# Nanobody mutations against a STAS/SEC14 domain-containing protein

The target was a STAS/SEC14 domain-containing protein from Mesonia.

Target sequence: MPRTSPIIVISNEISTVEIYESYAISTITEGLALDHEHIDWFSDLFDKYYPNTKFGYIANRVNAYSINPLTYYRTAQYKNLSAFAIVCKSQRQKDMAFYEKRFYNKPFNVFMEIENAINWVEETI

Starting nanobody, numbered sequentially along the chain: QVQLQESGGGLVQPGGSLRLSCAASGRTSNIALMSWFRQAPGKEREFVATAIPGSGRTFYADSVQGRFTVSRDNAKNTVYLQMNSLKPEDTAVYYCAINEEVRRIREADYWGQGTQVTVSS

Predicted starting complex, target first:
């Protein structure tokens, strides 16, 4: 089946983000250390494209980057974000994602294939 | 300012293959999309394929799905279109296009001059 195309693509020094009707797919820049200021940027992005509508977020872990896991407390407070998925390329990334899951108290799942993450997000929101 | 140069067009028989190249020069930071469009005589320009540099994900028009492959060389700021199993209806001028920042897919900020592909027996 052909892939559904994104509506909008945003690319900057933090991430490349594909915006779809009810979910966003983000590819974080290689080597970035995600912390609170980057969560600010994502918050502004979500307010712009998903105002007053439930949506899902998919982290497509193509690149190596780190995240301060305490930022998940802020992410979990974002009211309309109803599903958080991580797509991993290796078992090591999957293990780290399961560790990160402990910091997030809303629907959160880990996948090896992006199409499975998309399906799960669409069923969950 | 960005400049785009296409190459690789030509005459090929049905069932044949061609590989198009598009090199981007000038200000090339934060390219969000790199795309191919085509325009046949008397028809409107239509989307063919796009690549998202940051994620590596690619998208194709239904008419070329499975026959065409878009790829890129980040070091050279170059996008390629491998065209296989060519048909007469693929005859068109092929344009390279790029978008910066935030854009709806199927629109473009910058266009190349085009390269002719002719599929004829």
């Amino acid at each position: 089946m052909p892939r559904t195309s994104p509506i909008i693509v945003i690319s900057n020094e933090i991430s490349t983000v594909e915006i779809y009707e009810s979910y966003a797919i983000s590819t974080i820049t290689e080597g970035l250390a995600l912390d609170h200021e980057h969560i600010d940027w994502f918050s502004d992005l979500f307010d712009k494209y998903y105002p007053n509508t439930k949506f899902g977020y998919i982290a497509n872990r193509v690149n190596a980057y780190s995240i301060n896991p305490l930022t998940y407390y802020r992410t979990a407070q974002y009211k309309n974000l109803s599903a958080f998925a991580i797509v991993c390329k290796s078992q090591r990334q999957k293990d780290m994602a399961f560790y990160e899951k402990r910091f997030y108290n809303k629907p959160f799942n880990v996948f090896m294939e992006i199409e499975n993450a998309i399906n799960w997000v669409e069923e969950t929101i | 300012q960005v400049q785009l140069q296409e190459s690789g067009g030509g005459l090929v028989q049905p069932g044949g293959s061609l590989r198009l190249s598009c090199a981007a020069s000038g200000r090339t930071s934060n390219i969000a999309l790199m795309s191919w469009f085509r325009q046949a005589p008397g028809k409107e320009r239509e989307f063919v394929a796009t690549a998202i540099p940051g994620s590596g994900r690619t998208f194709y028009a239904d008419s070329v799905q499975g026959r065409f492959t878009v790829s890129r060389d980040n070091a050279k700021n170059t996008v390629y279109l491998q065209m296989n199993s060519l048909k007469p209806e693929d005859t068109a001028v092929y344009y390279c296009a790029i978008n910066e920042e935030v854009r709806r897919i199927r629109e473009a900020d910058y266009w190349g001059q085009g390269t002719q592909v002719t599929v004829s027996s």

All structures and outcomes were computed predictions, and none was confirmed by experiment.

## L33M/S55V

In the starting design, the first baseline, CDR1 residue L33 packed against target V9, and CDR2 residue S55 hydrogen-bonded to target E18. With L33M/S55V, the nanobody was predicted to bind far worse and had no reliable pose. Valine lacks the hydroxyl that bonded to E18, a plausible cost, though methionine may also have contributed.

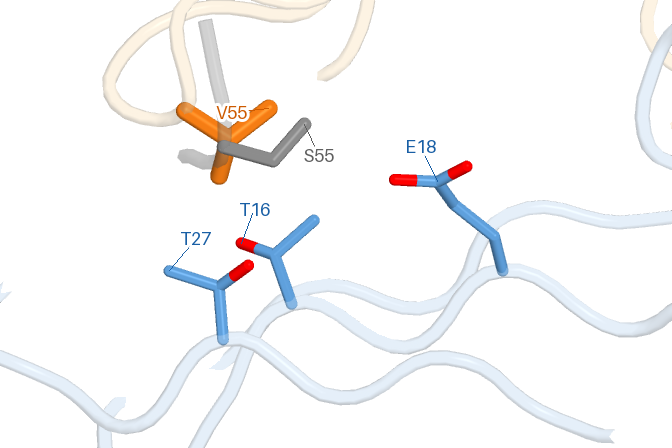
S55V near target T16, E18 and T27, with the old side chain gray, the new one orange and target residues blue. Here and below, any dashes link polar atoms that lie close in one sampled model; the text follows the consensus of the predictions, so the two can differ.

## R57K/R103L

R57 in CDR2 formed a salt bridge with target E18, hydrogen-bonded to Y20 and packed against I114, while lying near the like-charged R3. R103 in CDR3 only grazed target residues I7 to V9. R57K/R103L was predicted to bind far worse, and no dependable complex emerged. Lysine keeps the charge but may not bridge several partners as arginine's broad guanidinium group can. The effect of R103L was not isolated.

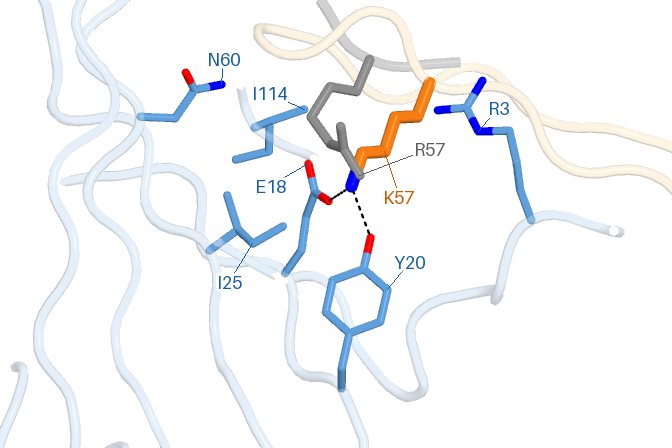
R57K with target R3, E18, Y20 and I114.

## R57Y/I105Q

R57Y replaced the same partner of target E18 and Y20. I105Q changed a CDR3 residue that packed against target S5 and P6 and shared a backbone hydrogen bond with I7. Predicted binding was much worse, with no settled pose. Tyrosine cannot form the salt bridge and glutamine makes a packing position polar, so either could have been responsible.

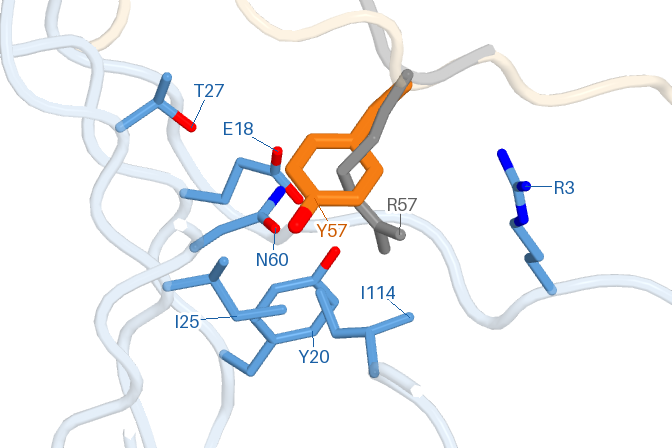
R57Y laid onto the earlier design's pose, near target R3, E18, Y20 and I114.

## R103K/I105M

This design changed R103, in light contact with target I7 to V9, and I105, which rested against target S5 and P6. It was predicted to bind better and became the baseline. K103 remained marginal, M105 kept the packing but not the backbone bond to I7, and binder V102 gained contact with target I8. Flexible, unbranched methionine may have let CDR3 settle more comfortably, although neither mutation was tested alone.

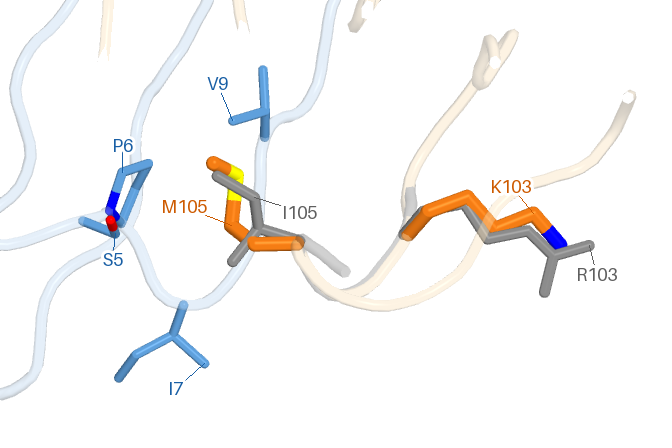
R103K/I105M beside target S5, P6, I7 and V9.

## V102A

V102 in CDR3 packed against target I8 and I10. Trimming it to alanine improved predicted binding, and V102A was carried forward. A102 touched only I10, but this model also showed backbone hydrogen bonds from K103 to target V9 and from M105 to target I7. The smaller side chain probably let the loop lie closer to the target strand.

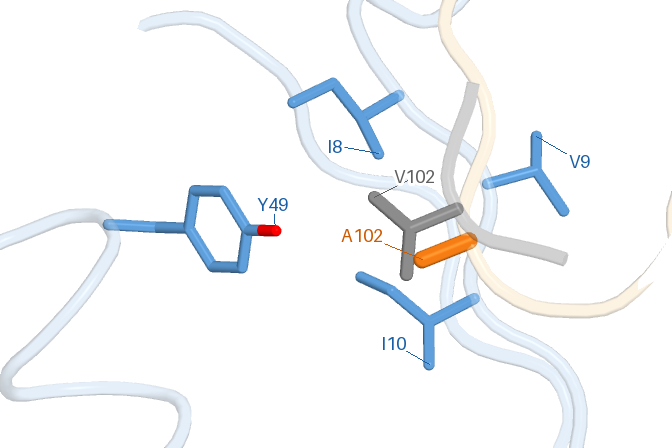
V102A with target I8, V9, I10 and Y49.

## E101N/K103R

E101 in CDR3 brushed target V9 to S11, and the backbone of K103 bonded to target V9. E101N/K103R was predicted to bind about as well as the baseline and was not kept. N101 gained a backbone hydrogen bond with target S11, to no evident benefit. R103 retained the bond to V9, which does not require a particular side chain.

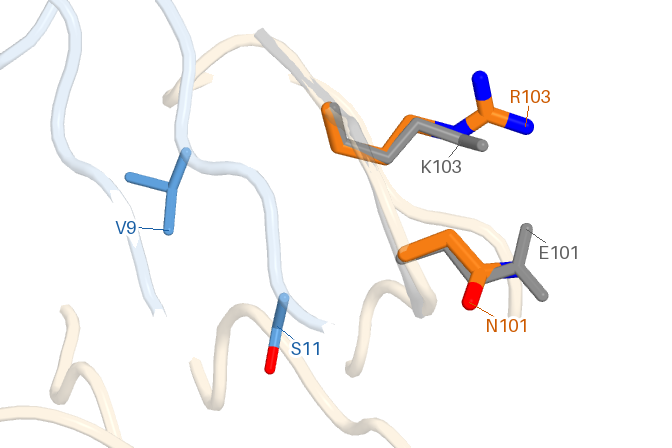
E101N/K103R next to target V9 and S11.

## R106K

R106 in CDR3 made only glancing contact with target S5. R106K left predicted binding essentially unchanged, so the baseline stood. K106 had no consistent target contact, suggesting that this position mattered little to the interface.

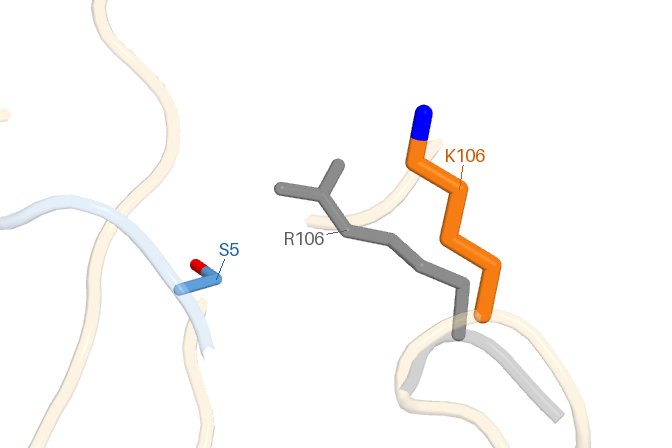
R106K near target S5.

## I31Y/S55K

I31 in CDR1 lightly touched target S11, while S55 donated its hydrogen bond to target E18. The I31Y/S55K design was predicted to bind far worse. Y31 packed against target S11, N12 and E13, but K55 lost the E18 bond and merely skimmed target E30, V62 and N63. Binder R57 stopped packing on E18, and T58 lost its backbone bond to target R3. One or both larger residues apparently displaced CDR2, at a cost the new contacts did not repay.

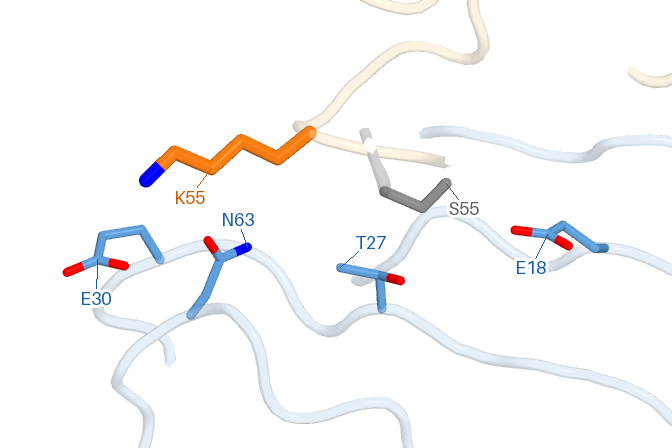
S55K among target E18, T27, E30 and N63.

## P53V/E101N

P53 in CDR2 had no regular target contact, and E101 sat loosely beside target V9 to S11. With P53V/E101N, predicted binding stayed about level and the baseline was retained. Neither new residue engaged the target more than its predecessor. Binder S55 gained packing on target T27 while M105 lost its backbone bond to target I7, changes that may have offset each other.

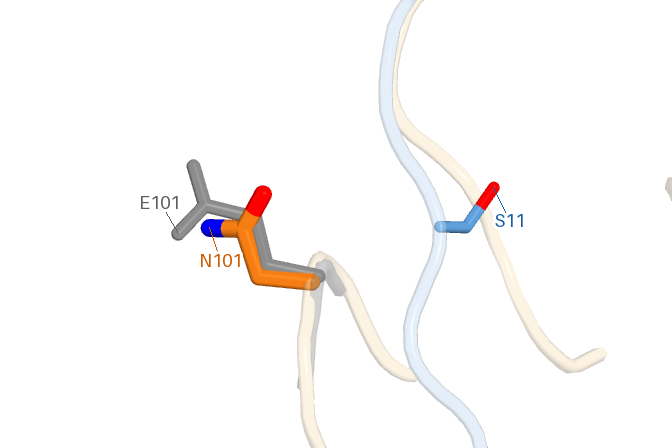
E101N beside target S11.

## A102I

A102 packed against target I10. The A102I variant was predicted to bind worse. Isoleucine still touched I10, while in CDR2, S55 gained contact with target T27 and R57 lost contact with target I114. Alanine had now outperformed both valine and isoleucine, suggesting little room here for a branched side chain.

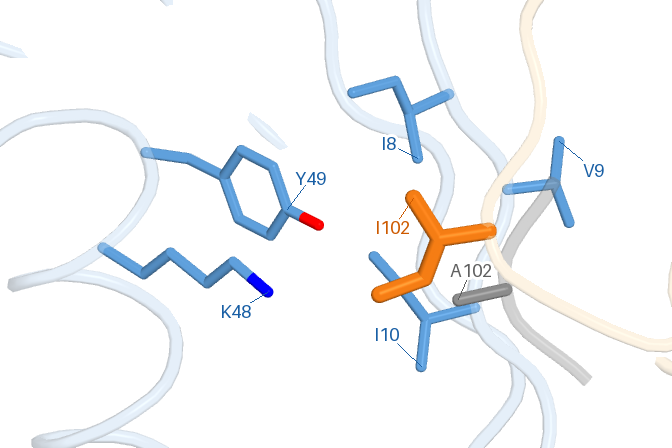
A102I with target I8, V9, I10, K48 and Y49.

## N30L

N30 in CDR1 lay at the edge of target S11, N12 and E13. N30L gave worse predicted binding. Leucine made no lasting contact, and although binder I31 gained contacts with target S11 and N12, and P53 with target T16, the bond from S55 to target E18 disappeared. Leucine probably suited this polar patch poorly and shifted the neighbouring loops.

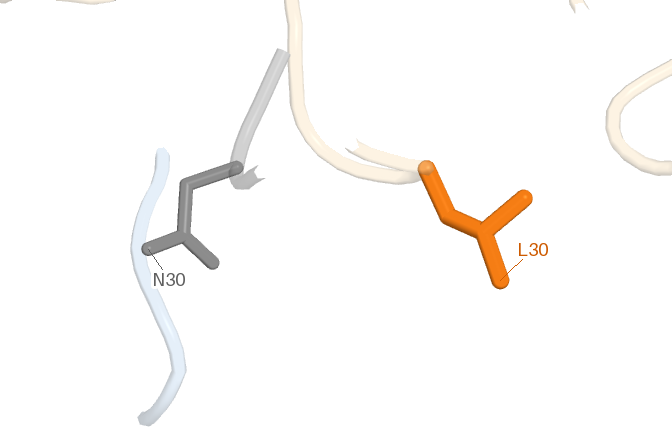
N30L, with the old binder laid onto the new pose and no target residue close enough to draw.

## A32L/K103R

A32 in CDR1 just reached target V9 and S11, and K103 held its backbone bond to V9. A32L/K103R was predicted to bind far worse. L32 packed against V9, but R103 lost the backbone bond, and target E18 lost both its hydrogen bond with S55 and its packing with R57. Because K103R had been tolerated alongside E101N, crowding by leucine was the likelier cause.

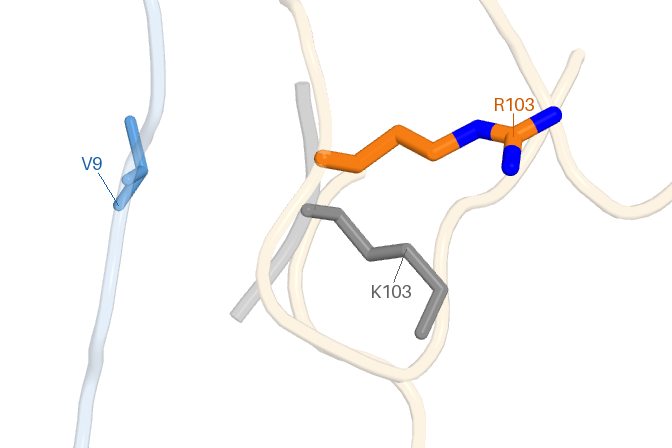
K103R beside target V9.

## R57G/E101V

R57 engaged target E18, Y20 and I114, whereas E101 only skirted target V9 to S11. For R57G/E101V, predicted binding fell sharply and no credible pose was found. Glycine removes the side chain behind all three CDR2 contacts, which probably dominated, though a cost from E101V could not be excluded.

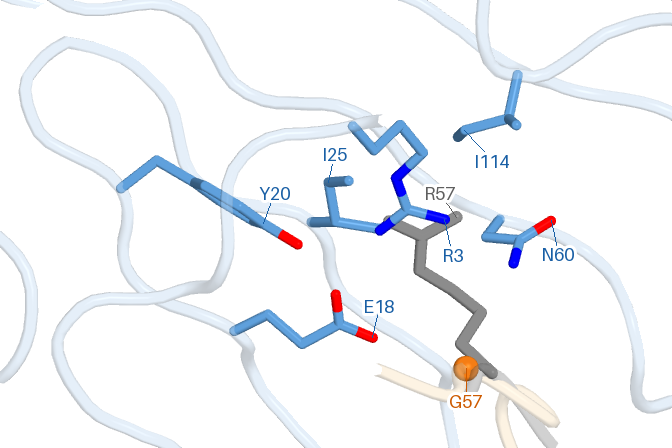
R57G near target R3, E18, Y20 and I114.

## R57H/R106L

These mutations replaced R57, the salt-bridge partner of target E18, and R106, which grazed target S5. The design was predicted to bind worse. H57 packed on E18 and hydrogen-bonded to it and to target N60, but lost the salt bridge and the Y20 and I114 contacts. Binder T58 also lost its bond to target R3, and L106 made no stable contact. Shorter and mostly neutral, histidine appeared to replace arginine only in part.

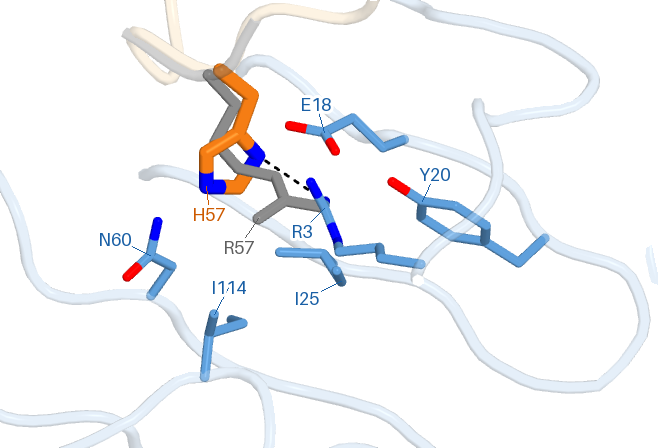
R57H with target E18, Y20, N60 and I114.

## L33A/E101G

L33 packed against target V9, and E101 loosely touched target V9 to S11. L33A/E101G was predicted to bind better and became the baseline. A33 no longer contacted the target consistently, but G101 formed a backbone hydrogen bond with S11, binder M105 packed on V9, and N30 packed on target N12. Removing bulk may have allowed a closer fit. The S11 bond alone was an unlikely explanation, since N101 had formed it without a gain, and the two mutations were not separated.

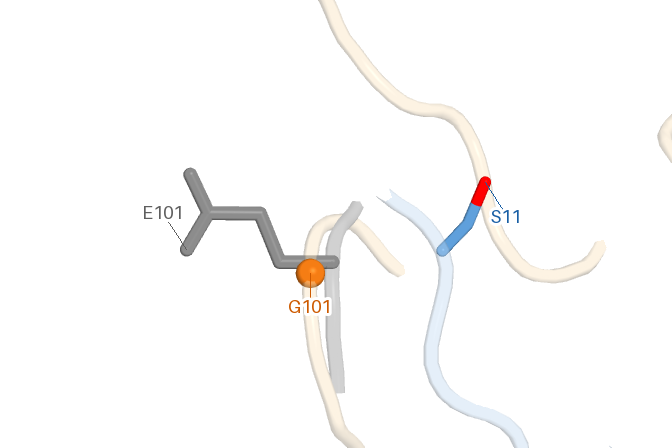
E101G beside target S11.

## The final design

The best design carried L33A/E101G/V102A/R103K/I105M. It had a confidently modelled interface and was predicted to bind far better than the starting nanobody.

Final sequence: QVQLQESGGGLVQPGGSLRLSCAASGRTSNIAAMSWFRQAPGKEREFVATAIPGSGRTFYADSVQGRFTVSRDNAKNTVYLQMNSLKPEDTAVYYCAINEGAKRMREADYWGQGTQVTVSS

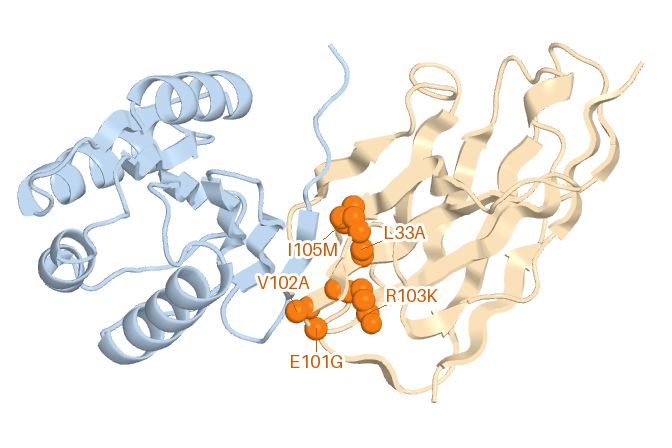
The final complex, with the target pale blue, the binder pale orange and side chains that differ from the start shown as orange spheres.

## What the predictions favor

The predictions favored a CDR3 lying close along the target strand, with the backbones of binder residues 101, 103 and 105 bonded to target S11, V9 and I7. Alanine suited position 102, against target I10. Glycine at 101, alanine at 33, lysine at 103 and a flexible hydrophobic methionine at 105 also fitted, though the evidence for them came from paired mutations.

In CDR2, the predictions favored keeping the small hydrogen-bond donor S55 and the long, positive R57 at target E18, with R57 also reaching Y20 and I114. Every design that replaced either was predicted to bind worse, although each carried a second mutation. Binder I52 and F59, never varied, supplied packing against target V9 and R3 to P6, respectively.

The changes to avoid were branched side chains at 102, leucine in place of the polar N30, and probably added bulk at 32. Extra packing did not improve predicted binding when it came at the expense of the contacts around target E18.